# Reshaping a minibinder against Circadian clock-controlled protein-like

The binder covers a surface of Circadian clock-controlled protein-like made up of an exposed strand, a helical stretch and a neighbouring loop. It is an 89-residue helical minibinder with an N-terminal tail. All structures and binding outcomes here come from computation, not measurement.

Target sequence: MFSKQYFVVLLLAYVANCEKSYLPPYIVPCEFKSDDFVDCVKNQIEIALPLFTLGIPEMDVPSIDPVHLKNIEILGNGLNLTFSEAKMHGLSQAKLTELKVQLSKGEGKFSLSFKSNMNLTAKYVADGKILILPIKGNGDALVDAQGVEVHIDSKLIHEKDSKGDHMKLATPKYRYTIERTVFDLKNLFNGNKQLAETTLQFANENWQQLMDELSPPAIKQIVKTVVKAINKFLSKVDIHEIIKGYTED

Starting binder: GKTYNQEDSEDQKAYKARAKELAKKARAGDDEADEELIRLVAKRYPRSVLESLARAFGLQEETWKNMDDKRMVKTFFRAQRVNKEFLAQ

Computed backbone of the complex, before any changes:
């Protein structure tokens, strides 16, 4: 009952439909030649950010709230501390604080800064000393890092394939600040209340010195996950689909 | 606040390496390494951290408030050695 004519018409309709359904409706392209292009891009990223962090299944862009972390091992100065089954929440509520985009036919620049609370949940095992104070335990951990501002600076390059000209963040560098951290580690010292309370009070009084050692491996994975999600999105779109009227001239 | 960079500074790397070396030697009975480790730790941490440690070790304020930083760290190391059986369970 099928003719080759009907099959060709159905195939053409399918191909046209697929191209139109790649971008979520909340991603609205800015006009490249507009005087307000950079301000437009910043505004569109601010609008899109909460929805982008939840993922775009149609484009294979994963959710990044929560960020799923590989085991974090912090070893040194007589401390063995591991976090497993670690998840970081909060990026869907992040606020954009800075955006700079410099497009180029060759190598451009991309700077992204955002501020977020970062709530890590995990299983922990601790044995040794924190800042000379003994610590021992295993159980549930909550690390509530408040007011974390991350600054990412990256090259912005072109990668061309059969599907188009794709932008990509290359060689990202980052730095960050943290306003405060609160630690809650359950079952310290096998539930000895006085030792657990003393240890948590010390940790929370000196959170900044502790985060000098504890934050780097976690933030590294978080930044990697953010950049990877952005690059996955960018790999699925031609630059002319997200930037209207883009030309090399 | 304090800015964190994705890589340790050369100062942070040097401190970590030296502290690790001295701690290994001190565990092996090297008293000069122990004294140098005390000096290194005392320079590394602000007084407020050392006071927080004193409270966490249960030391009375009148015991430590007139100690200099090196004396405080030495006292913490002594308390830590006494508390070994506490940690060894």
């Amino acid at each position: 009952m099928f003719s080759k004519q009907y099959f060709v018409v159905l195939l053409l309709a399918y191909v046209a439909n697929c191209e139109k359904s790649y971008l979520p409706p909340y991603i609205v392209p800015c006009e490249f030649k507009s005087d307000d292009f950079v301000d437009c891009v910043k505004n569109q990223i601010e609008i899109a950010l909460p929805l982008f962090t939840l993922g775009i299944p149609e484009m294979d862009v994963p959710s990044i709230d929560p960020v799923h972390l590989k085991n974090i091992e912090i070893l040194g100065n007589g401390l063995n501390l591991t976090f497993s089954e670690a998840k970081m929440h909060g990026l869907s509520q992040a606020k954009l604080t800075e955006l700079k985009v410099q497009l180029s036919k060759g190598e451009g620049k991309f700077s992204l800064s955002f501020k977020s609370n970062m709530n890590l949940t995990a299983k922990y095992v601790a044995d040794g000393k924190i800042l000379i104070l003994p610590i021992k335990g295993n159980g549930d951990a909550l690390v509530d890092a408040q007011g974390v501002e991350v600054h990412i600076d990256s090259k912005l390059i072109h990668e061309k394939d059969s599907k188009g000209d794709h932008m990509k963040l290359a060689t990202p560098k980052y730095r960050y600040t943290i306003e405060r951290t609160v630690f809650d580690l359950k079952n310290l010292f096998n539930g000895n209340k006085q030792l657990a309370e003393t240890t948590l009070q010390f940790a929370n009084e000196n959170w900044q010195q502790l985060m000098d050692e504890l934050s780097p491996p976690a933030i590294k994975q978080i930044v990697k996950t953010v950049v990877k999600a952005i690059n996955k999105f960018l790999s699925k779109v031609d630059i002319h689909e997200i930037i209207k009227g883009y030309t090399e001239d | 606040g304090k800015t964190y960079n994705q890589e340790d500074s050369e100062d942070q790397k040097a401190y970590k390496a030296r502290a690790k070396e001295l701690a290994k030697k001190a565990r092996a009975g090297d008293d000069e390494a122990d004294e140098e480790l005390i000096r290194l730790v005392a320079k590394r941490y602000p007084r407020s951290v050392l006071e927080s440690l004193a409270r966490a070790f249960g030391l009375q304020e009148e015991t430590w408030k007139n100690m200099d930083d090196k004396r405080m760290v030495k006292t913490f190391f002594r308390a830590q050695r006494v508390n070994k059986e506490f940690l060894a369970q």

Each variant is built on and compared with the template, the best design so far. Mutations are always in the binder, and residues numbered above 89 always belong to the target.

## p.Gly1Gln and p.Asn5Tyr

In the tail, Gly1 has no steady partner and Asn5 only grazes the target's Tyr174 and Arg175. What do glutamine and tyrosine do here?

The variant is a better predicted binder and becomes the template. Gln1 rests against Thr177 and hydrogen-bonds to the Ile178 backbone, while Tyr5 lies against Arg175. Either or both may help fasten the tail to the strand.

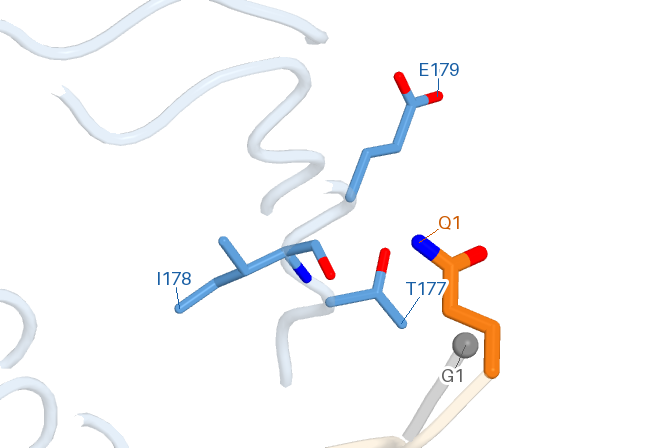
p.Gly1Gln beside Thr177, Ile178 and Glu179, with the old side chain gray, the new one orange and target residues blue. Dashes in these pictures mark polar contacts in a single prediction; the text follows the consensus of the predictions, so the two can differ.

## p.Tyr4Met and p.Leu53Phe

Tyr4 pairs backbones with the target's Tyr176, touches it, Ile178 and Asp212, and hydrogen-bonds to Asp212. Leu53, in helix 3, meets Ile132 and Phe202. What follows from methionine at 4 and phenylalanine at 53?

This is a much poorer predicted binder, with no reliable placement on the target. Methionine lacks tyrosine's ring and hydroxyl, and phenylalanine may crowd leucine's space; either could be responsible.

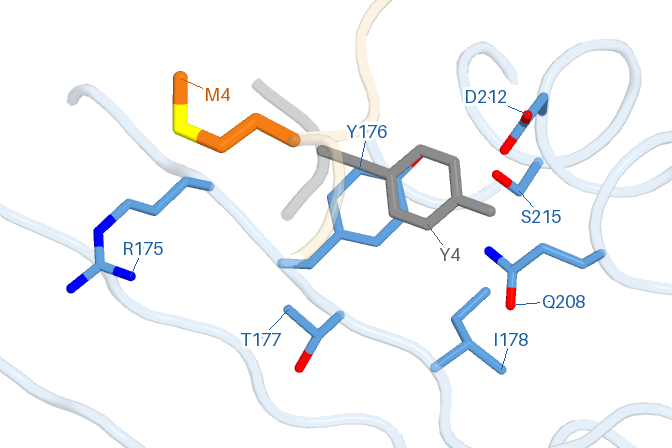
p.Tyr4Met near the target's Tyr176, Ile178 and Asp212.

## p.Lys2Ser and p.Gln6Met

Lys2 forms a salt bridge with the target's Asp212, and Gln6 touches Tyr174 and hydrogen-bonds to its backbone. How do serine and methionine compare?

They give a poorer predicted binder. Ser2 hydrogen-bonds to Gln208, Met6 touches Lys173 and pairs backbones with Tyr174, and the binder's Thr3 reaches Thr177. These gains apparently do not repay the lost salt bridge and side-chain hydrogen bond.

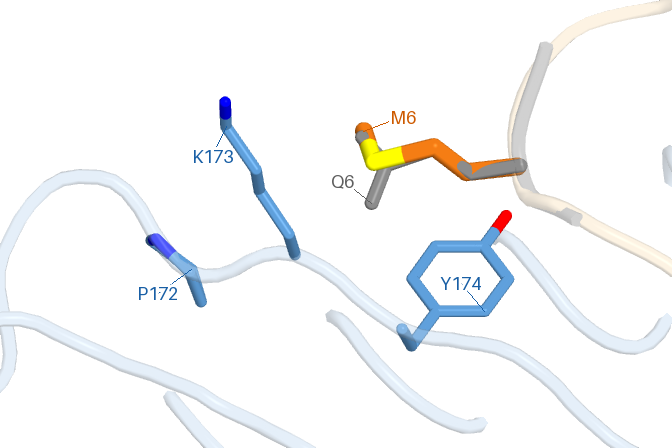
p.Gln6Met beside the target's Pro172, Lys173 and Tyr174.

## p.Ser52Gly and p.Phe57Ala

In helix 3, Ser52 touches the target's Phe202 and hydrogen-bonds to Glu205 and Asn206, while Phe57 covers Leu133 and Pro134. What happens when both shrink?

The result is a far poorer predicted binder whose position is uncertain. A hydroxyl and a nonpolar ring disappear together, and glycine tends to loosen helices, so several causes are plausible.

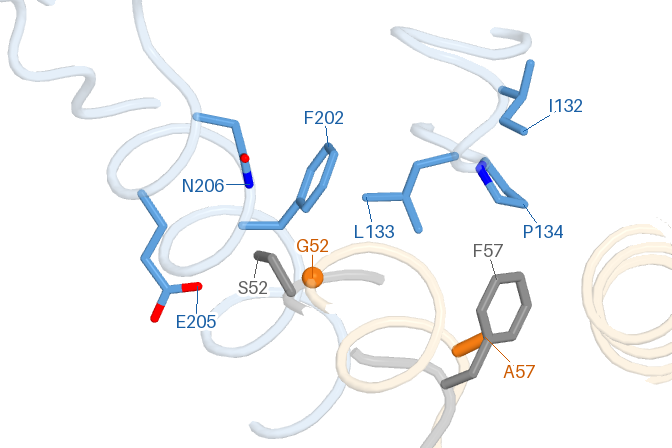
p.Ser52Gly and p.Phe57Ala with the target's Leu133, Pro134, Phe202, Glu205 and Asn206.

## p.Met72Arg

Met72, in helix 4, makes no lasting contact with the target. Does a positive charge matter there?

It yields a much poorer predicted binder. Arg72 finds no steady partner either, and the binder's Ala56 loses touch with Phe202. The contacts do not explain so large a drop.

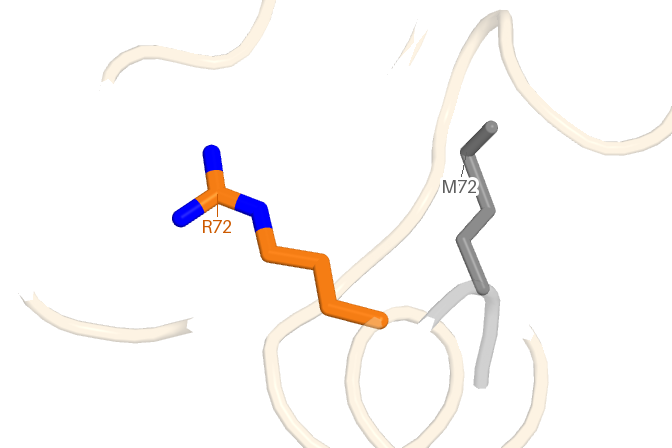
p.Met72Arg, with no target residue close enough to draw.

## p.Thr3Ile

Thr3 lies against the target's Arg175. What does isoleucine, similarly branched but nonpolar, change?

The variant is about as good a predicted binder, and the template stays. Ile3 touches both Arg175 and Thr177, while the binder's Gln1 loses its hydrogen bond to Ile178. Gain and loss may cancel, and the threonine hydroxyl seems dispensable.

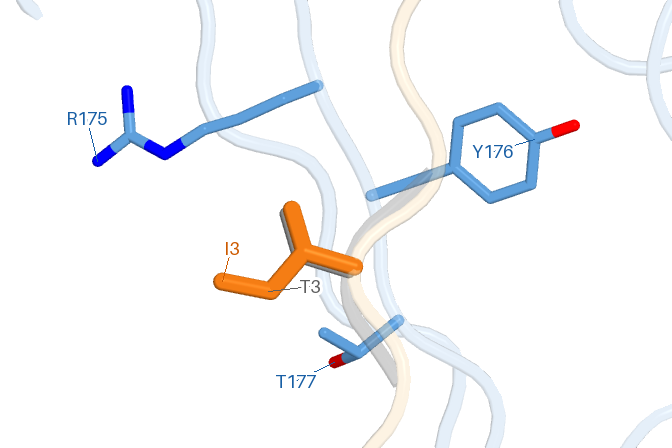
p.Thr3Ile beside the target's Arg175, Tyr176 and Thr177.

## p.Val49His and p.Ala56Trp

Along helix 3, Val49 meets the target's Asn206 and Gln209, and Ala56 meets Leu133 and Phe202. How do histidine and tryptophan fare in their places?

A far poorer predicted binder emerges, without a dependable docking position. One or both rings probably take up more room than this face of the helix has.

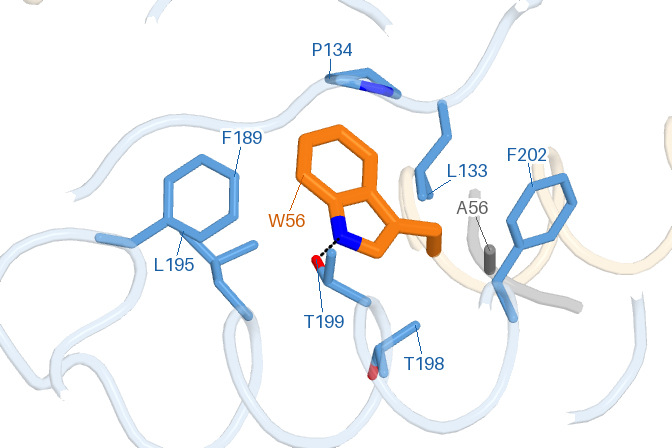
p.Ala56Trp among the target's Leu133, Pro134, Thr198 and Phe202.

## p.Ser52His and p.Leu87Phe

Ser52 sits against the target's Phe202, bonded to Glu205 and Asn206, whereas Leu87 in helix 4 has no steady partner. What comes of enlarging both?

This too is a much poorer predicted binder, and it cannot be placed with confidence. Histidine may not fit where serine does. Both variants lacking Ser52 fare badly, though each carries a second mutation that could be the cause.

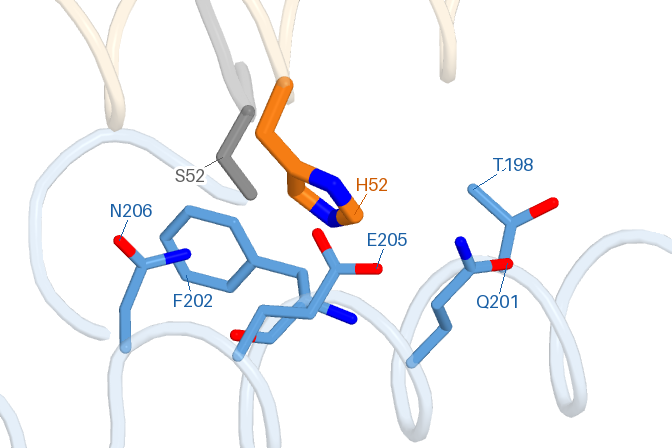
p.Ser52His near the target's Phe202, Glu205 and Asn206.

## p.Thr63Val and p.Met72Arg

Neither Thr63 in helix 3 nor Met72 holds a steady target contact. What if the arginine returns alongside valine at 63?

Together they make a better predicted binder, which becomes the template. Neither new residue has a steady partner, but contacts shift elsewhere. The binder's Asp34 forms a salt bridge with Lys129, Ile38 reaches Ile132, and Gln6 pairs backbones with Tyr174. Its Phe77 and Gln80 release Ile132, and Gln80 stops nestling against Lys129.

Since p.Met72Arg alone does badly, valine makes the difference in this background, perhaps by changing how the binder's helices settle.

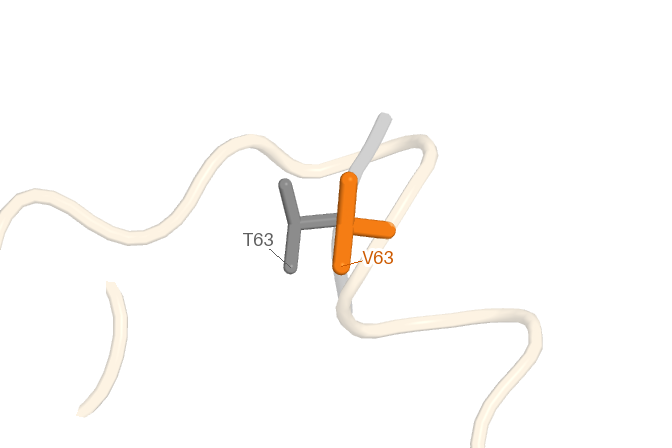
p.Thr63Val, with no target residue near enough to be shown.

## p.Val41Asn

Val41, in helix 2, leans on the target's Ile132. What does a polar amide do there?

The variant is a poorer predicted binder. Asn41 hydrogen-bonds to the target's Asn77 and the binder's Pro46 reaches Gln209, but Tyr45 loses Gln209, Ala56 loses Phe202 and Phe57 loses Ile132. The new bond probably cannot make up for the disturbed nonpolar packing.

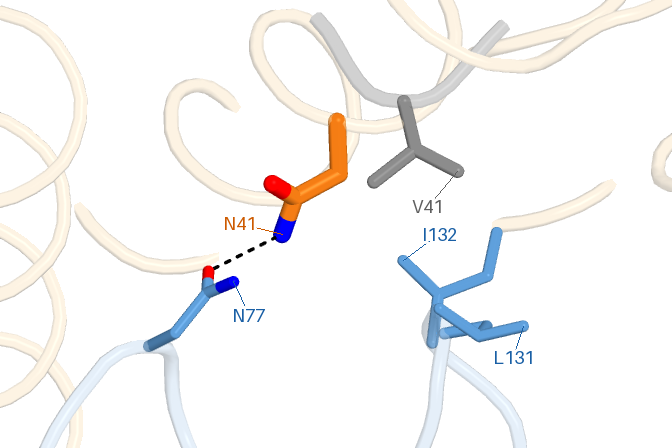
p.Val41Asn with the target's Asn77, Leu131 and Ile132.

## p.Tyr15Phe and p.Tyr45Ile

Tyr15, in helix 1, just brushes the target's Asn77 and Glu213, while Tyr45, in a loop, spans Leu131 and Gln209. What is the effect of phenylalanine at 15 and isoleucine at 45?

The pair gives a far poorer predicted binder. Phe15 has no steady partner, and Ile45 touches Ile132 instead. Despite some gains elsewhere, the binder's Ile38 loses Ile132, Ala56 loses Leu133 and Gln6 loses its backbone pairing. Isoleucine may be unable to span tyrosine's gap, although p.Tyr15Phe could contribute.

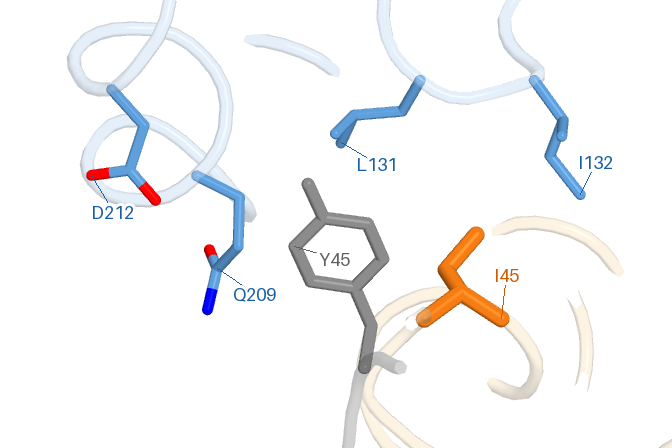
p.Tyr45Ile near the target's Leu131, Ile132 and Gln209.

## p.Gln6Leu

Gln6 now lies against the target's Tyr174 and bonds to its backbone through both main chain and side chain. How does leucine compare?

It makes a much poorer predicted binder, with no trustworthy binding geometry. Leucine, like methionine earlier, cannot supply the amide's hydrogen bond, which may help hold the tail in register.

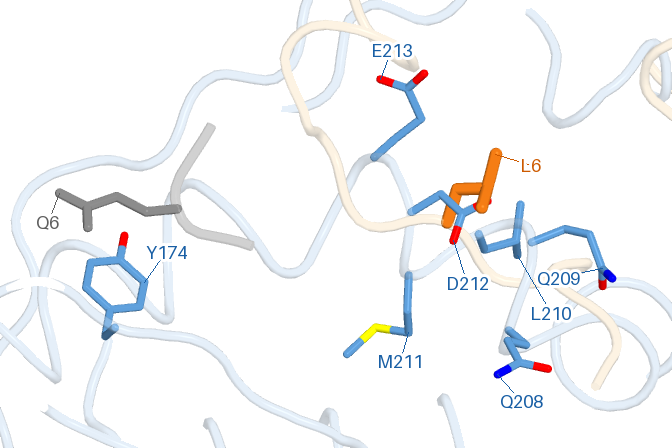
p.Gln6Leu laid onto the template's pose, near the target's Tyr174, Gln209 and Asp212.

## p.Leu87Val

In this template, Leu87 touches the target's Phe189 and Leu195. What does a shorter branched side chain do?

The outcome is a poorer predicted binder. Val87 keeps both partners, but the binder's Phe57 loses Pro134. Valine may fill the space less well, and it suits helices less than leucine does.

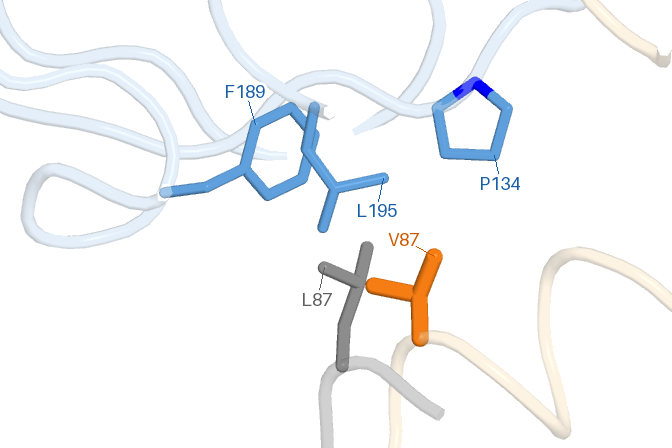
p.Leu87Val beside the target's Pro134, Phe189 and Leu195.

## p.Asp34Glu and p.Ile38Arg

In helix 2, Asp34 forms a salt bridge with the target's Lys129, and Ile38 contacts Ile132. What happens with glutamate and arginine?

The variant is a far poorer predicted binder and has no convincing placement. Glutamate keeps the charge, whereas arginine replaces a nonpolar contact with a positive charge near Lys129. That makes arginine the likelier cause, though it is not tested alone.

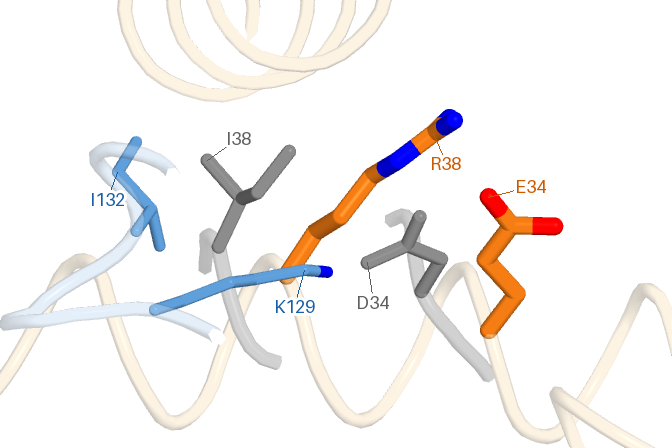
p.Asp34Glu and p.Ile38Arg laid onto the template's pose, with the target's Lys129 and Ile132.

## p.Thr3Ser

Thr3 still rests against the target's Arg175. What does removing its methyl group do?

A much poorer predicted binder results, its position unresolved. Since isoleucine is tolerated in an earlier template, branching probably matters more than the hydroxyl. Branched residues favor the extended shape that a tail needs alongside a strand.

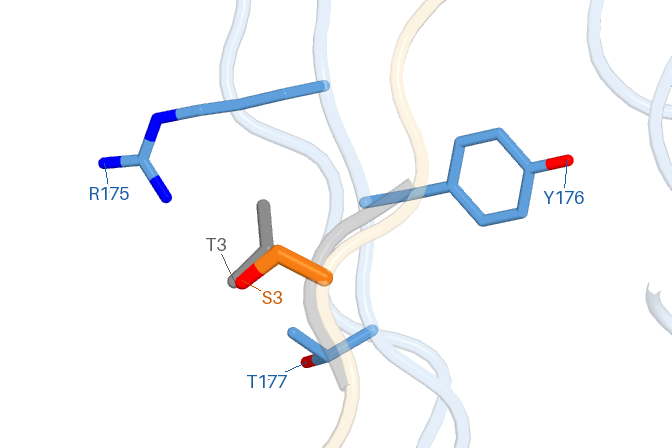
p.Thr3Ser beside the target's Arg175, Tyr176 and Thr177.

## p.Tyr4Glu and p.Tyr45His

Tyr4 lies among the target's Tyr176, Ile178 and Asp212, with hydrogen bonds to Asp212 and the backbones of Tyr176 and Gln208. Tyr45 touches Leu131 and Gln209. How do glutamate and histidine serve?

They produce a far poorer predicted binder that is not reliably docked. Glutamate would put negative charge near Asp212, and histidine offers less nonpolar surface; their effects cannot be separated.

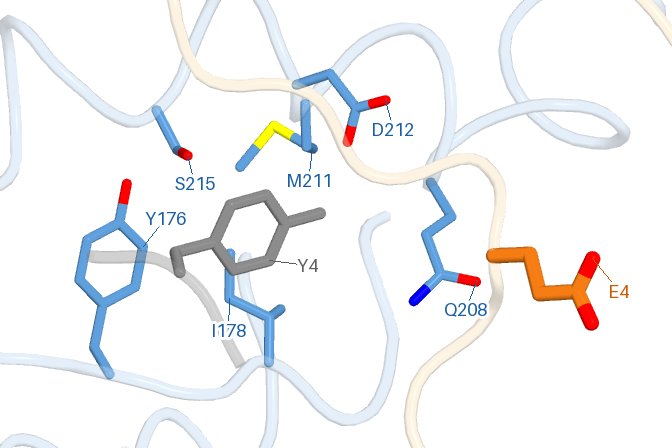
p.Tyr4Glu laid onto the template's pose, near the target's Tyr176, Ile178 and Asp212.

## p.Leu59Lys

Leu59, in helix 3, has no steady target partner. What does lysine do here?

This is a much better predicted binder, and it becomes the template. Lys59 lies along Thr198, hydrogen-bonds to Gln201 and bonds through its backbone to Gln194. Its long chain and polar tip seem to suit this polar stretch of target helix.

The binder's Leu37 and Val41 also reach the target's Asn77, and Ile38 reaches Lys129. Meanwhile Phe57 loses Pro134, Phe76 loses Ile132 and Gln80 loses its bond to Lys129.

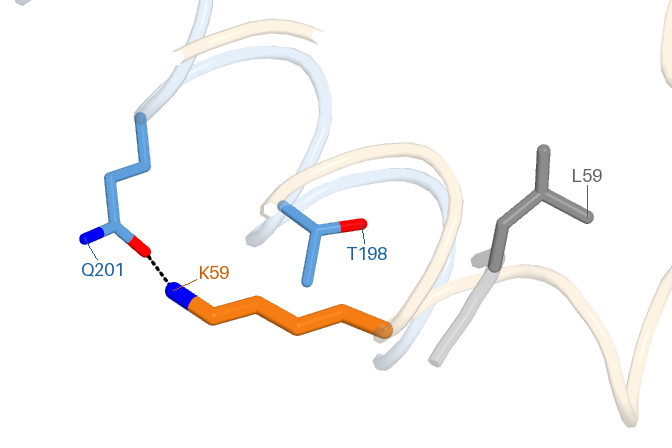
p.Leu59Lys with the target's Thr198 and Gln201, the old binder laid onto the new pose.

## p.Arg72Phe

Arg72 now forms a salt bridge with the target's Asp127 and touches Lys136, despite their like charges. What does an aromatic ring do instead?

It gives a much poorer predicted binder. Phe72 has no steady partner, and the binder shifts: Ala19 and Val41 leave the target's Asn77 as Ala23 reaches it, and Ile38 leaves Lys129. The salt bridge probably steadies this arrangement, so arginine's value appears to depend on having Asp127 within reach.

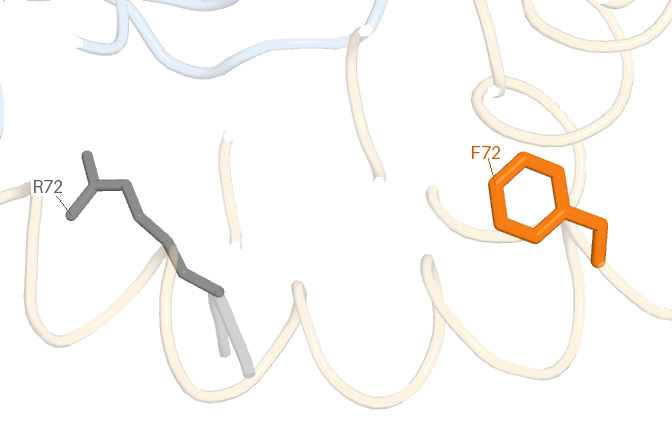
p.Arg72Phe, the old binder laid onto the new pose, with no target residue close enough to draw.

## What the target wants from a binder

The best design carries p.Gly1Gln, p.Asn5Tyr, p.Leu59Lys, p.Thr63Val and p.Met72Arg. It is a far better predicted binder than the start, with a confidently modelled interface.

Final binder: QKTYYQEDSEDQKAYKARAKELAKKARAGDDEADEELIRLVAKRYPRSVLESLARAFGKQEEVWKNMDDKRRVKTFFRAQRVNKEFLAQ

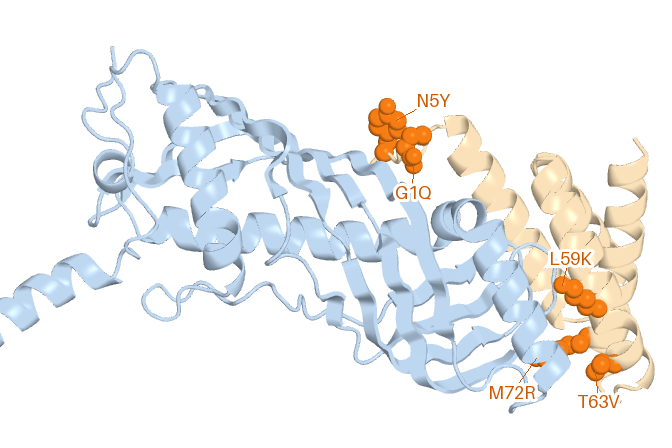
The final complex, with the target pale blue, the binder pale orange and side chains that differ from the start as orange spheres.

Along the target's strand from Tyr174 to Ile178, the predictions favor a tail with a branched residue at 3 and glutamine at 6. They also support Gln1 with Tyr5, and Lys2 and Tyr4 facing Asp212, though these are tested only in paired mutations.

Around the target's Ile132, Leu133 and Phe202, they favor keeping the binder's largely nonpolar Ile38, Val41, Tyr45, Leu53, Ala56 and Phe57, with small Ser52 bonded to Glu205 and Asn206. Of these, only Val41 is tested alone. At the edges, they favor Lys59 by Thr198 and Gln201, leucine over valine at 87, and Arg72 by Asp127, provided Val63 accompanies it.

The predictions argue against bulky rings on the close-fitting face of helix 3, polar or charged residues against Ile132, serine at 3, and nonpolar replacements for Gln6 or the paired Arg72.